# A helical minibinder for the AMOP domain of Sushi domain-containing protein 2

The binder covers a largely hydrophobic surface on the AMOP domain of human Sushi domain-containing protein 2, where helices bearing tryptophan, tyrosine, leucine and methionine adjoin a proline-rich loop.

Target sequence: PVAWARTQCQAWEELEDQLPNFLEELPDCPCTLTQARADSGRFFTDYGCDMEQGSVCTYHPGAVHCVRSVQASLRYGSGQQCCYTADGTQLLTADSSGGSTPDRGHDWGAPPFRTPPRVPSMSHWLYDVLSFYYCCLWAPDCPRYMQRR

Starting binder, 84 residues: SSEENKQRLLLQYEELAQIFEKVLQEAVELGDKEVFKQLVKDGKDQDKRIIQIAARYGASKEELEKKREKFLKMIEEKLEKLNN

This is the structural model for those sequences.
């Protein structure tokens, strides 16, 4: 299963490198959790990754609280995710273990295929979640994933 | 229109369901029960979310139950193959 997962992770990497840079449309993450929560027009609580909501950030080691962008980006249908330490004072970045990882397909918004109506969570699953499983959970190749998220 | 949006959503559902089935089949061929369990958990969650959205665009209960039955039956068939 490790060899299979590594092959799938490499295939995902090749596809990902050919796709448009979706990061261009994403709002910048606020530096602190307090700022992010005050900005309710742009961000909302990530109910799947916030200890105050009873959720554990399984895929973002070191993260205790996350927020997600309210709207999918216009051109690419992508979404921002911003993850913070327990005291909310430090935004976790891609260089830290687990970091904040933006979504190529917004969890609530749009498939990466760009055809309305969208299947929001399935497109997110296909491009952001399954690839994490291949690269980070099933293969020991998580830097390949983190470099692209 | 709501009807056009419903039909597009149902077509995307079928396409993504076929992709999911292919990935689940790979877990069966690996014989990896933990990979299989994780994929099933995710697939059921995604199926539920898509059905809720399709209902908002006017899909009938009959249409949705038929698609859900087909999806769940596919998972049961793959589970039987994994266990054999």
């Amino acid at each position: 299963p490790v060899a299979w997962a590594r092959t799938q992770c490499q295939a995902w990497e090749e596809l990902e490198d050919q796709l448009p840079n979706f990061l261009e449309e994403l709002p910048d993450c606020p530096c602190t959790l307090t700022q992010a929560r005050a900005d309710s027009g742009r961000f909302f609580t990530d109910y799947g990754c916030d200890m105050e909501q009873g959720s554990v950030c399984t895929y973002h080691p070191g993260a205790v609280h996350c927020v997600r962008s309210v709207q999918a980006s216009l051109r690419y249908g992508s979404g921002q995710q911003c993850c913070y330490t327990a005291d909310g004072t430090q935004l976790l970045t891609a260089d830290s273990s687990g970091g904040s990882t933006p979504d190529r397909g917004h969890d609530w918004g749009a498939p990466p295929f760009r055809t309305p109506p969208r299947v929001p969570s399935m497109s997110h699953w296909l491009y952001d979640v399954l690839s994490f499983y291949y690269c980070c959970l099933w293969a020991p190749d998580c830097p390949r994933y983190m470099q692209r998220r | 229109s709501s009807e056009e949006n419903k039909q597009r959503l149902l077509l995307q559902y079928e396409e993504l369901a076929q992709i999911f089935e292919k990935v689940l089949q790979e877990a069966v061929e690996l014989g990896d029960k933990e990979v299989f369990k994780q994929l099933v958990k995710d697939g059921k969650d995604q199926d539920k979310r898509i059905i809720q959205i399709a209902a908002r665009y006017g899909a009938s209960k009959e249409e949705l139950e038929k698609k859900r039955e087909k999806f769940l039956k596919m998972i049961e068939e793959k589970l039987e193959k994994l266990n054999n």

The binder's first two helices form the interface. Each round mutates the incumbent, the best design so far. Every structure and verdict here reflects a prediction model's view of the interface, and none is a laboratory measurement.

## Round 1

The mutations are tyrosine in place of Gln12, phenylalanine in place of Leu16, isoleucine in place of Gln38 and glutamate in place of Arg49. I'd call the set a heavy loser for predicted binding.

In the incumbent, Gln12 hydrogen-bonds to the target's loop backbone, Leu16 touches its Met122, Gln38 bonds to its Tyr133 and Arg49 forms a salt bridge with its Asp107. The variant cannot be placed reliably, and no single mutation can be blamed.

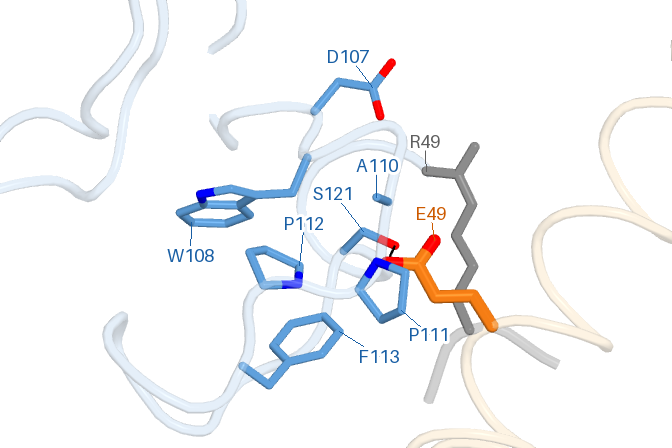
Glutamate (orange) in place of Arg49 (gray), with target residues in blue, including Asp107 and Ser121. Dashes in these pictures mark polar contacts in a single prediction; some don't hold up in repeat predictions, and the text doesn't count them.

## Round 2

If I had to sum up the prediction for threonine in place of Ile19 in a word, it'd be neutral. This first-helix position trades the target's Leu126 for its Met122, so a smaller, more polar side chain seems tolerated. The incumbent stays.

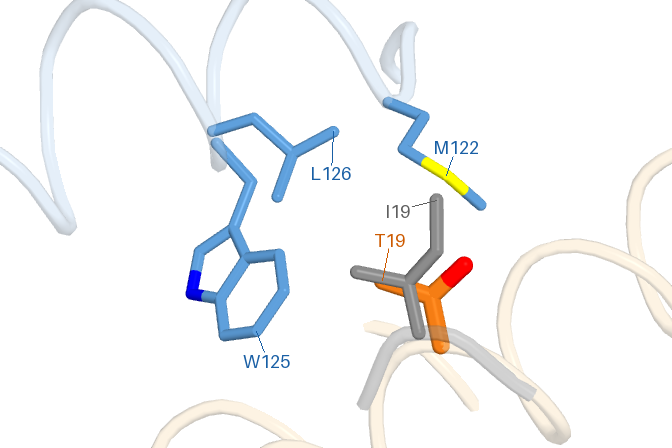
Threonine in place of Ile19, with target Met122, Trp125 and Leu126.

## Round 3

The short version for tyrosine in place of Asp32: much worse predicted binding. Asp32 sits in a binder loop and only grazes the target's Pro1, yet the variant has no dependable placement. That slight contact does not explain the loss.

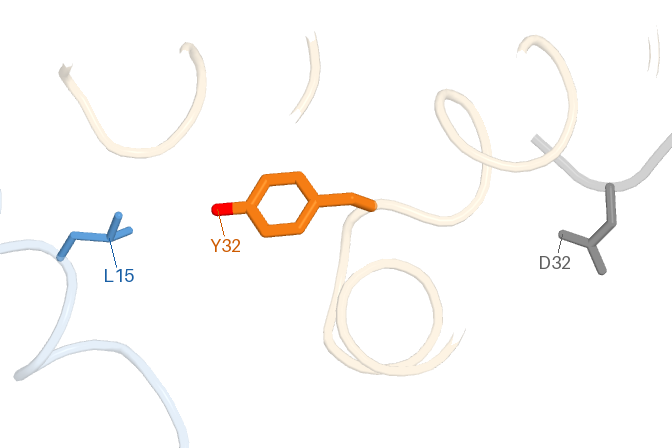
Tyrosine in place of Asp32, binders overlaid, with target Leu15.

## Round 4

With leucine in place of Val35, predicted affinity falls steeply relative to the incumbent. Val35, on the second helix, nestles against the target's Trp4 and Trp138. A longer side chain may crowd those rings, though the new geometry is too uncertain to tell.

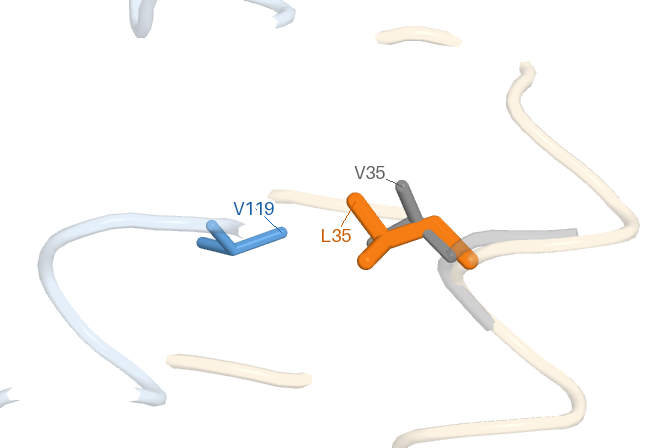
Leucine in place of Val35, binders overlaid, with target Val119.

## Round 5

I'd call glutamine in place of Asp42 a winner for predicted binding, and it joins the incumbent.

On the second helix, aspartate both touches and hydrogen-bonds to the target's Trp125 and Tyr133. Glutamine keeps the bond to the tryptophan and the packing against the tyrosine. The contacts alone do not explain the gain, but a neutral amide may be easier than a charge to bury among aromatic rings.

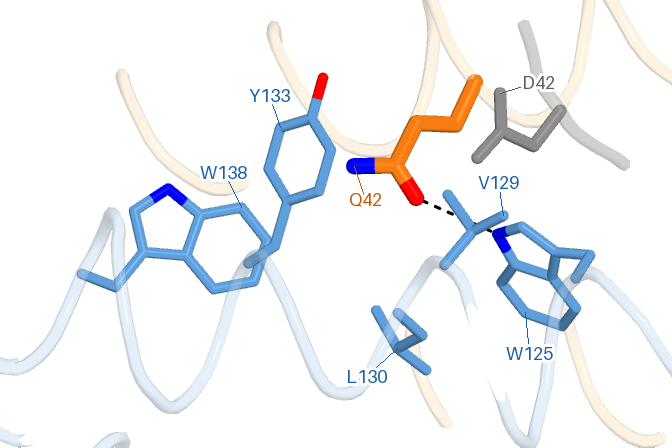
Glutamine in place of Asp42, with target Trp125, Tyr133 and Trp138.

## Round 6

This round puts glutamate in place of Arg49, lysine in place of Ile53, asparagine in place of Tyr57 and lysine in place of Glu80. In a word, the prediction is worse, and by a wide margin.

The binder shifts, and its Glu49 meets target Val119. Positions 53 and 57 let go of the target's Pro120 and Phe113, while position 80, on the third helix, still makes no lasting contact. Lost hydrophobic packing is a plausible cost.

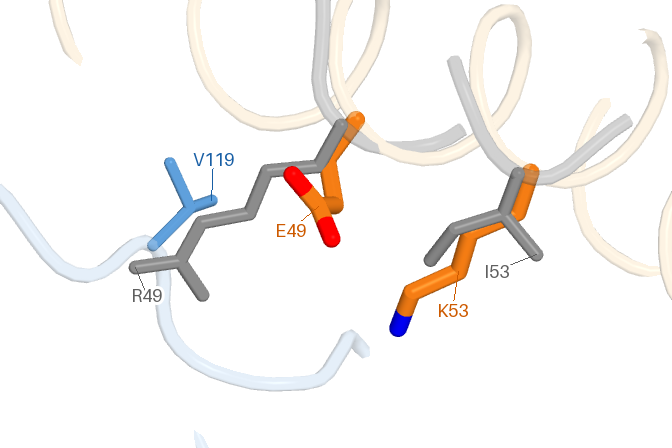
Glutamate in place of Arg49 and lysine in place of Ile53, binders overlaid, with target Val119.

## Round 7

The short version for glutamate in place of Val23: binding is expected to be far worse. Valine rests against the target's Leu130, whereas the variant finds no convincing position. I infer that this nonpolar patch accommodates a charge poorly.

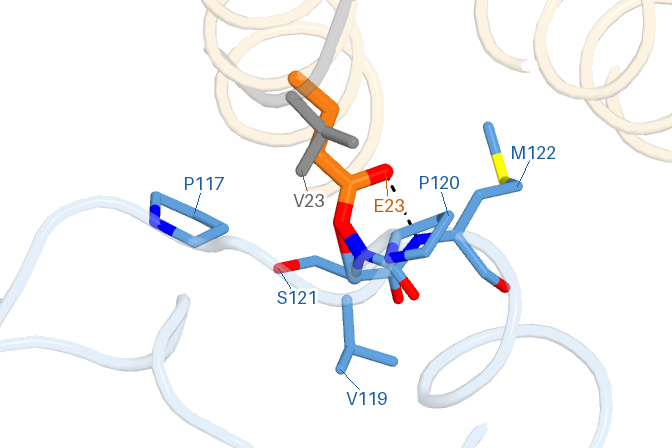
Glutamate in place of Val23, binders overlaid, with target Pro117, Val119 and Met122.

## Round 8

The variant has leucine in place of Tyr13, leucine in place of Phe20, asparagine in place of Ile53 and glutamate in place of Arg56. Its computed affinity drops sharply.

Beforehand, Phe20 lies against target Trp125 and Ile53 against target Pro120, while the other two lack steady partners. Disturbing that packing could matter, but the new complex is too uncertain to assign a cause.

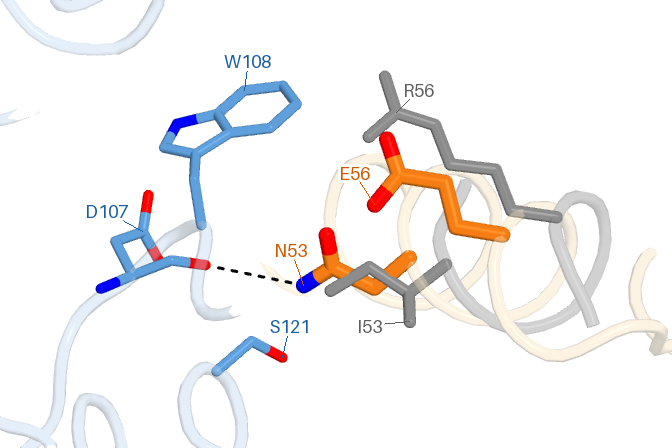
Asparagine in place of Ile53 and glutamate in place of Arg56, binders overlaid, with target Asp107, Trp108 and Ser121.

## Round 9

Here I have isoleucine in place of Asn5, phenylalanine in place of Arg8, valine in place of Gln12 and asparagine in place of Arg49. I'd call the combination neutral for predicted binding, and it is not kept.

Ile5 reaches the target's Pro111 and Pro112, Phe8 its Pro112, Arg118 and Val119, and Val12 its Val119. Position 49 still only brushes target Asp107. The added hydrophobic contact with the loop brings no net benefit.

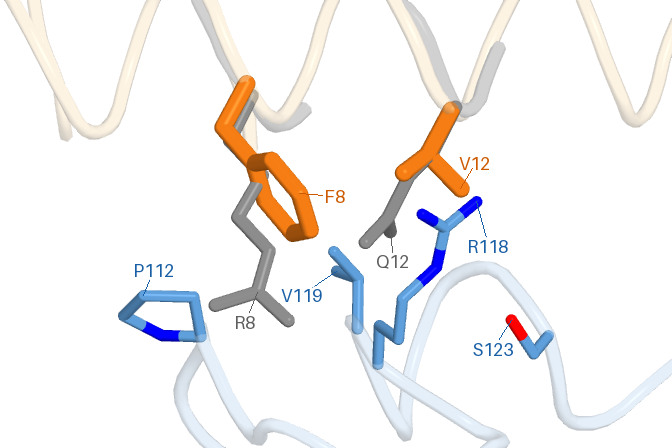
Phenylalanine in place of Arg8 and valine in place of Gln12, binders overlaid, with target Pro112, Arg118 and Val119.

## Round 10

Summed up briefly, the prediction for tryptophan in place of Gln42 is far worse. Glutamine hydrogen-bonds to target Trp125 and leans on target Tyr133. The variant has no trustworthy arrangement, perhaps because an indole is too bulky here and cannot accept that bond.

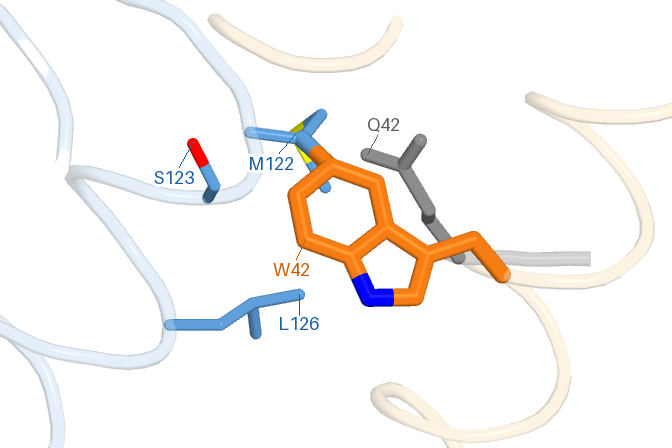
Tryptophan in place of Gln42, binders overlaid, with target Met122, Ser123 and Leu126.

## Round 11

The short version for valine in place of Glu26: slightly better predicted binding, enough to carry it forward.

Glutamate touches the target's Trp4, while valine also reaches its Pro1 and Trp138. The binder shifts, bringing Val23 onto target Tyr134 and Trp138 but drawing Leu30 and Val35 off target Trp4. A compact nonpolar group probably suits these rings, with the lost contacts perhaps limiting the gain.

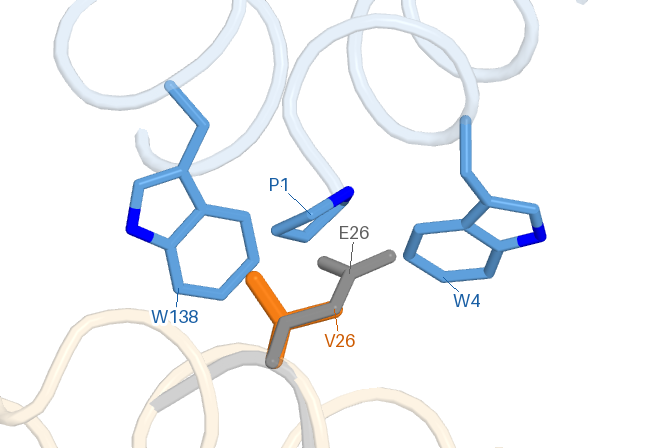
Valine in place of Glu26, binders overlaid, with target Pro1, Trp4 and Trp138.

## Round 12

The mutations are threonine in place of Asn5, glutamate in place of Leu16, phenylalanine in place of Val23 and leucine in place of Gln46. Modelled affinity falls far below the incumbent's.

In the incumbent, Leu16 covers the target's Met122 and Trp125, Val23 fits against its Leu130, Tyr134 and Trp138, and Gln46 hydrogen-bonds to its Ser121 and the backbone of its Met122. Asn5 has no stable partner. Buried charge at 16 or crowding at 23 could be responsible, but the variant's placement is unresolved.

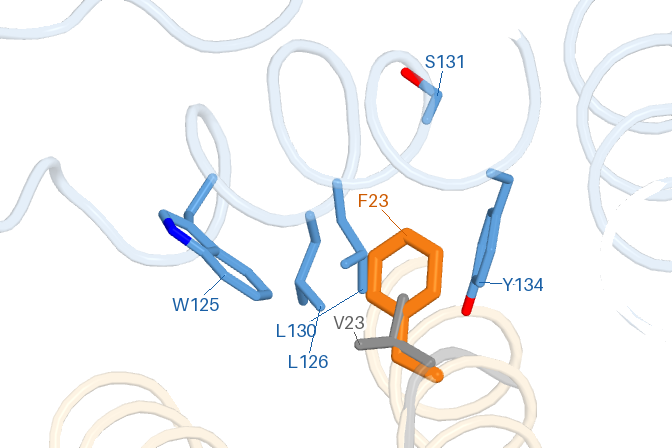
Phenylalanine in place of Val23, binders overlaid, with target Trp125, Leu130 and Tyr134.

## Round 13

I'd call glutamate in place of Arg49 neutral for predicted binding. Contact with target Ser121 becomes a hydrogen bond, while binder Gln46 loses its packing against target Trp125. The charge reversal appears tolerated in this background, but is not kept.

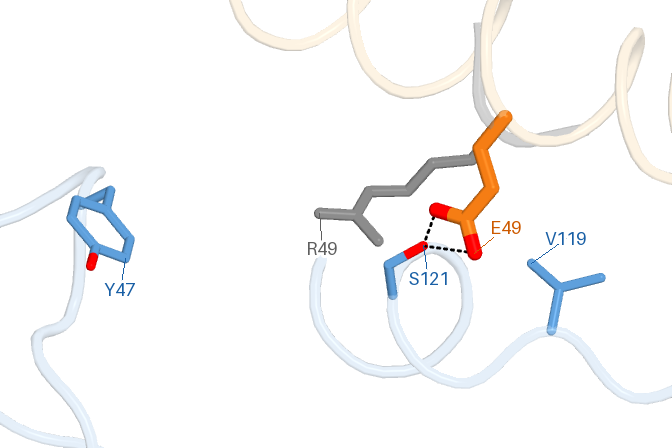
Glutamate in place of Arg49, with target Tyr47, Val119 and Ser121.

## Round 14

My one word for leucine in place of Asn5 would be neutral, as predictions go. Leucine finds the target's Pro116 and Pro117, where asparagine has no lasting contact. Binder Leu16 meanwhile leaves target Met122, possibly offsetting this. The incumbent stands.

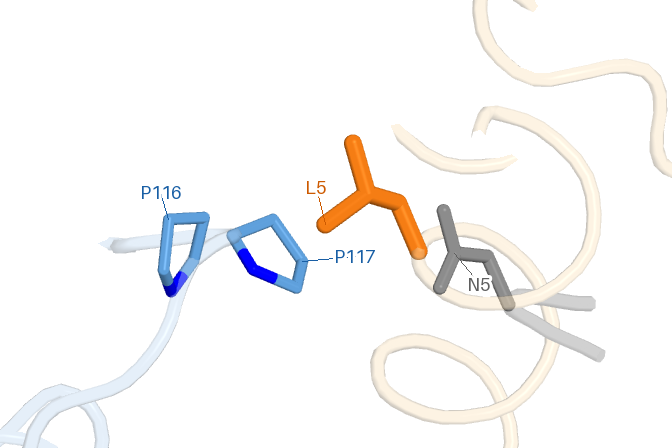
Leucine in place of Asn5, with target Pro116 and Pro117.

## Round 15

The mutations are tyrosine in place of Gln12, threonine in place of Ile19, isoleucine in place of Gln46 and glutamate in place of Arg49. The short version: much better predicted binding, and all four are kept.

Tyr12 lies against the target's Pro117 and Met122, where glutamine only skims the proline. Position 19 moves from the target's Leu126 to its Trp125. Ile46 gives up glutamine's hydrogen bonds and packs against target Ser121, Met122 and Trp125, while Glu49 bonds to that serine's side chain and backbone.

Glu49 may take over the polar role, freeing position 46 for hydrophobic packing. The mutations at 19 and 49 are each neutral alone in earlier rounds, and Tyr12 also appears in round 1's losing set, so the credit belongs to the combination.

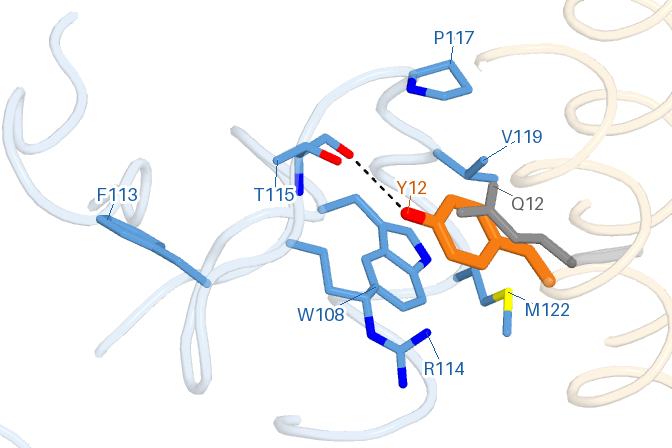
Tyrosine in place of Gln12, with target Pro117, Val119 and Met122.

## Round 16

With tryptophan in place of Glu15, predicted affinity falls. Glutamate touches the target's Met122, and tryptophan adds its Pro112, Phe113 and Leu126. However, binder Arg8 loses its bond to the backbone of target Pro116, and binder Ile53 leaves target Val119. The large ring may gain local contact at the expense of the wider fit.

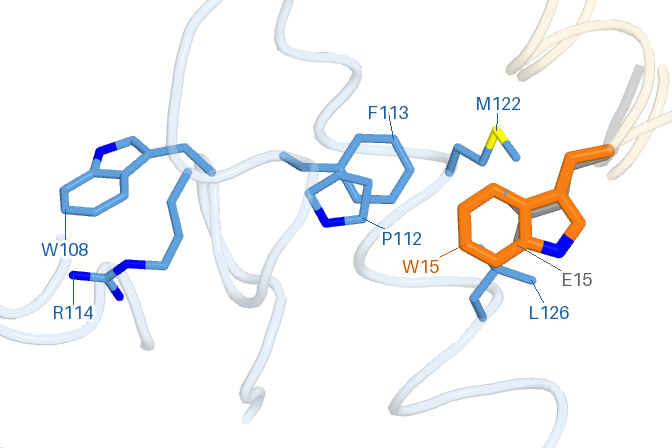
Tryptophan in place of Glu15, with target Pro112, Phe113, Met122 and Leu126.

## What the target wants

The best design comes from round 15 and ranks far above the start, with a confidently predicted interface. It carries Tyr12, Thr19, Val26, Gln42, Ile46 and Glu49.

Final sequence: SSEENKQRLLLYYEELAQTFEKVLQVAVELGDKEVFKQLVKQGKDIDKEIIQIAARYGASKEELEKKREKFLKMIEEKLEKLNN

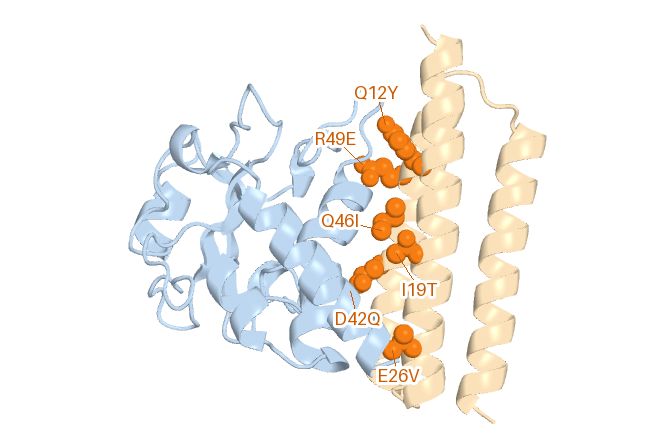
The final complex, target pale blue and binder pale orange, with side chains that differ from the start as orange spheres.

The predictions favor compact hydrophobic side chains at binder positions 23, 26 and 35, against the aromatic patch around the target's Trp4, Tyr133 and Trp138. Binder Leu16, Phe20 and Ile46 surround target Trp125, and a neutral amide at 42 hydrogen-bonds to that ring and to target Tyr133. Toward the target's loop, they favor an aromatic residue at 12, a nonpolar one at 46 and a hydrogen-bond acceptor at 49, as a set with Thr19.

They disfavor glutamate at 23, tyrosine at 32, leucine at 35 and tryptophan at 15 or 42. Extra hydrophobic contact with the loop does not by itself improve predicted binding, so each addition is best judged by what it does to the whole interface.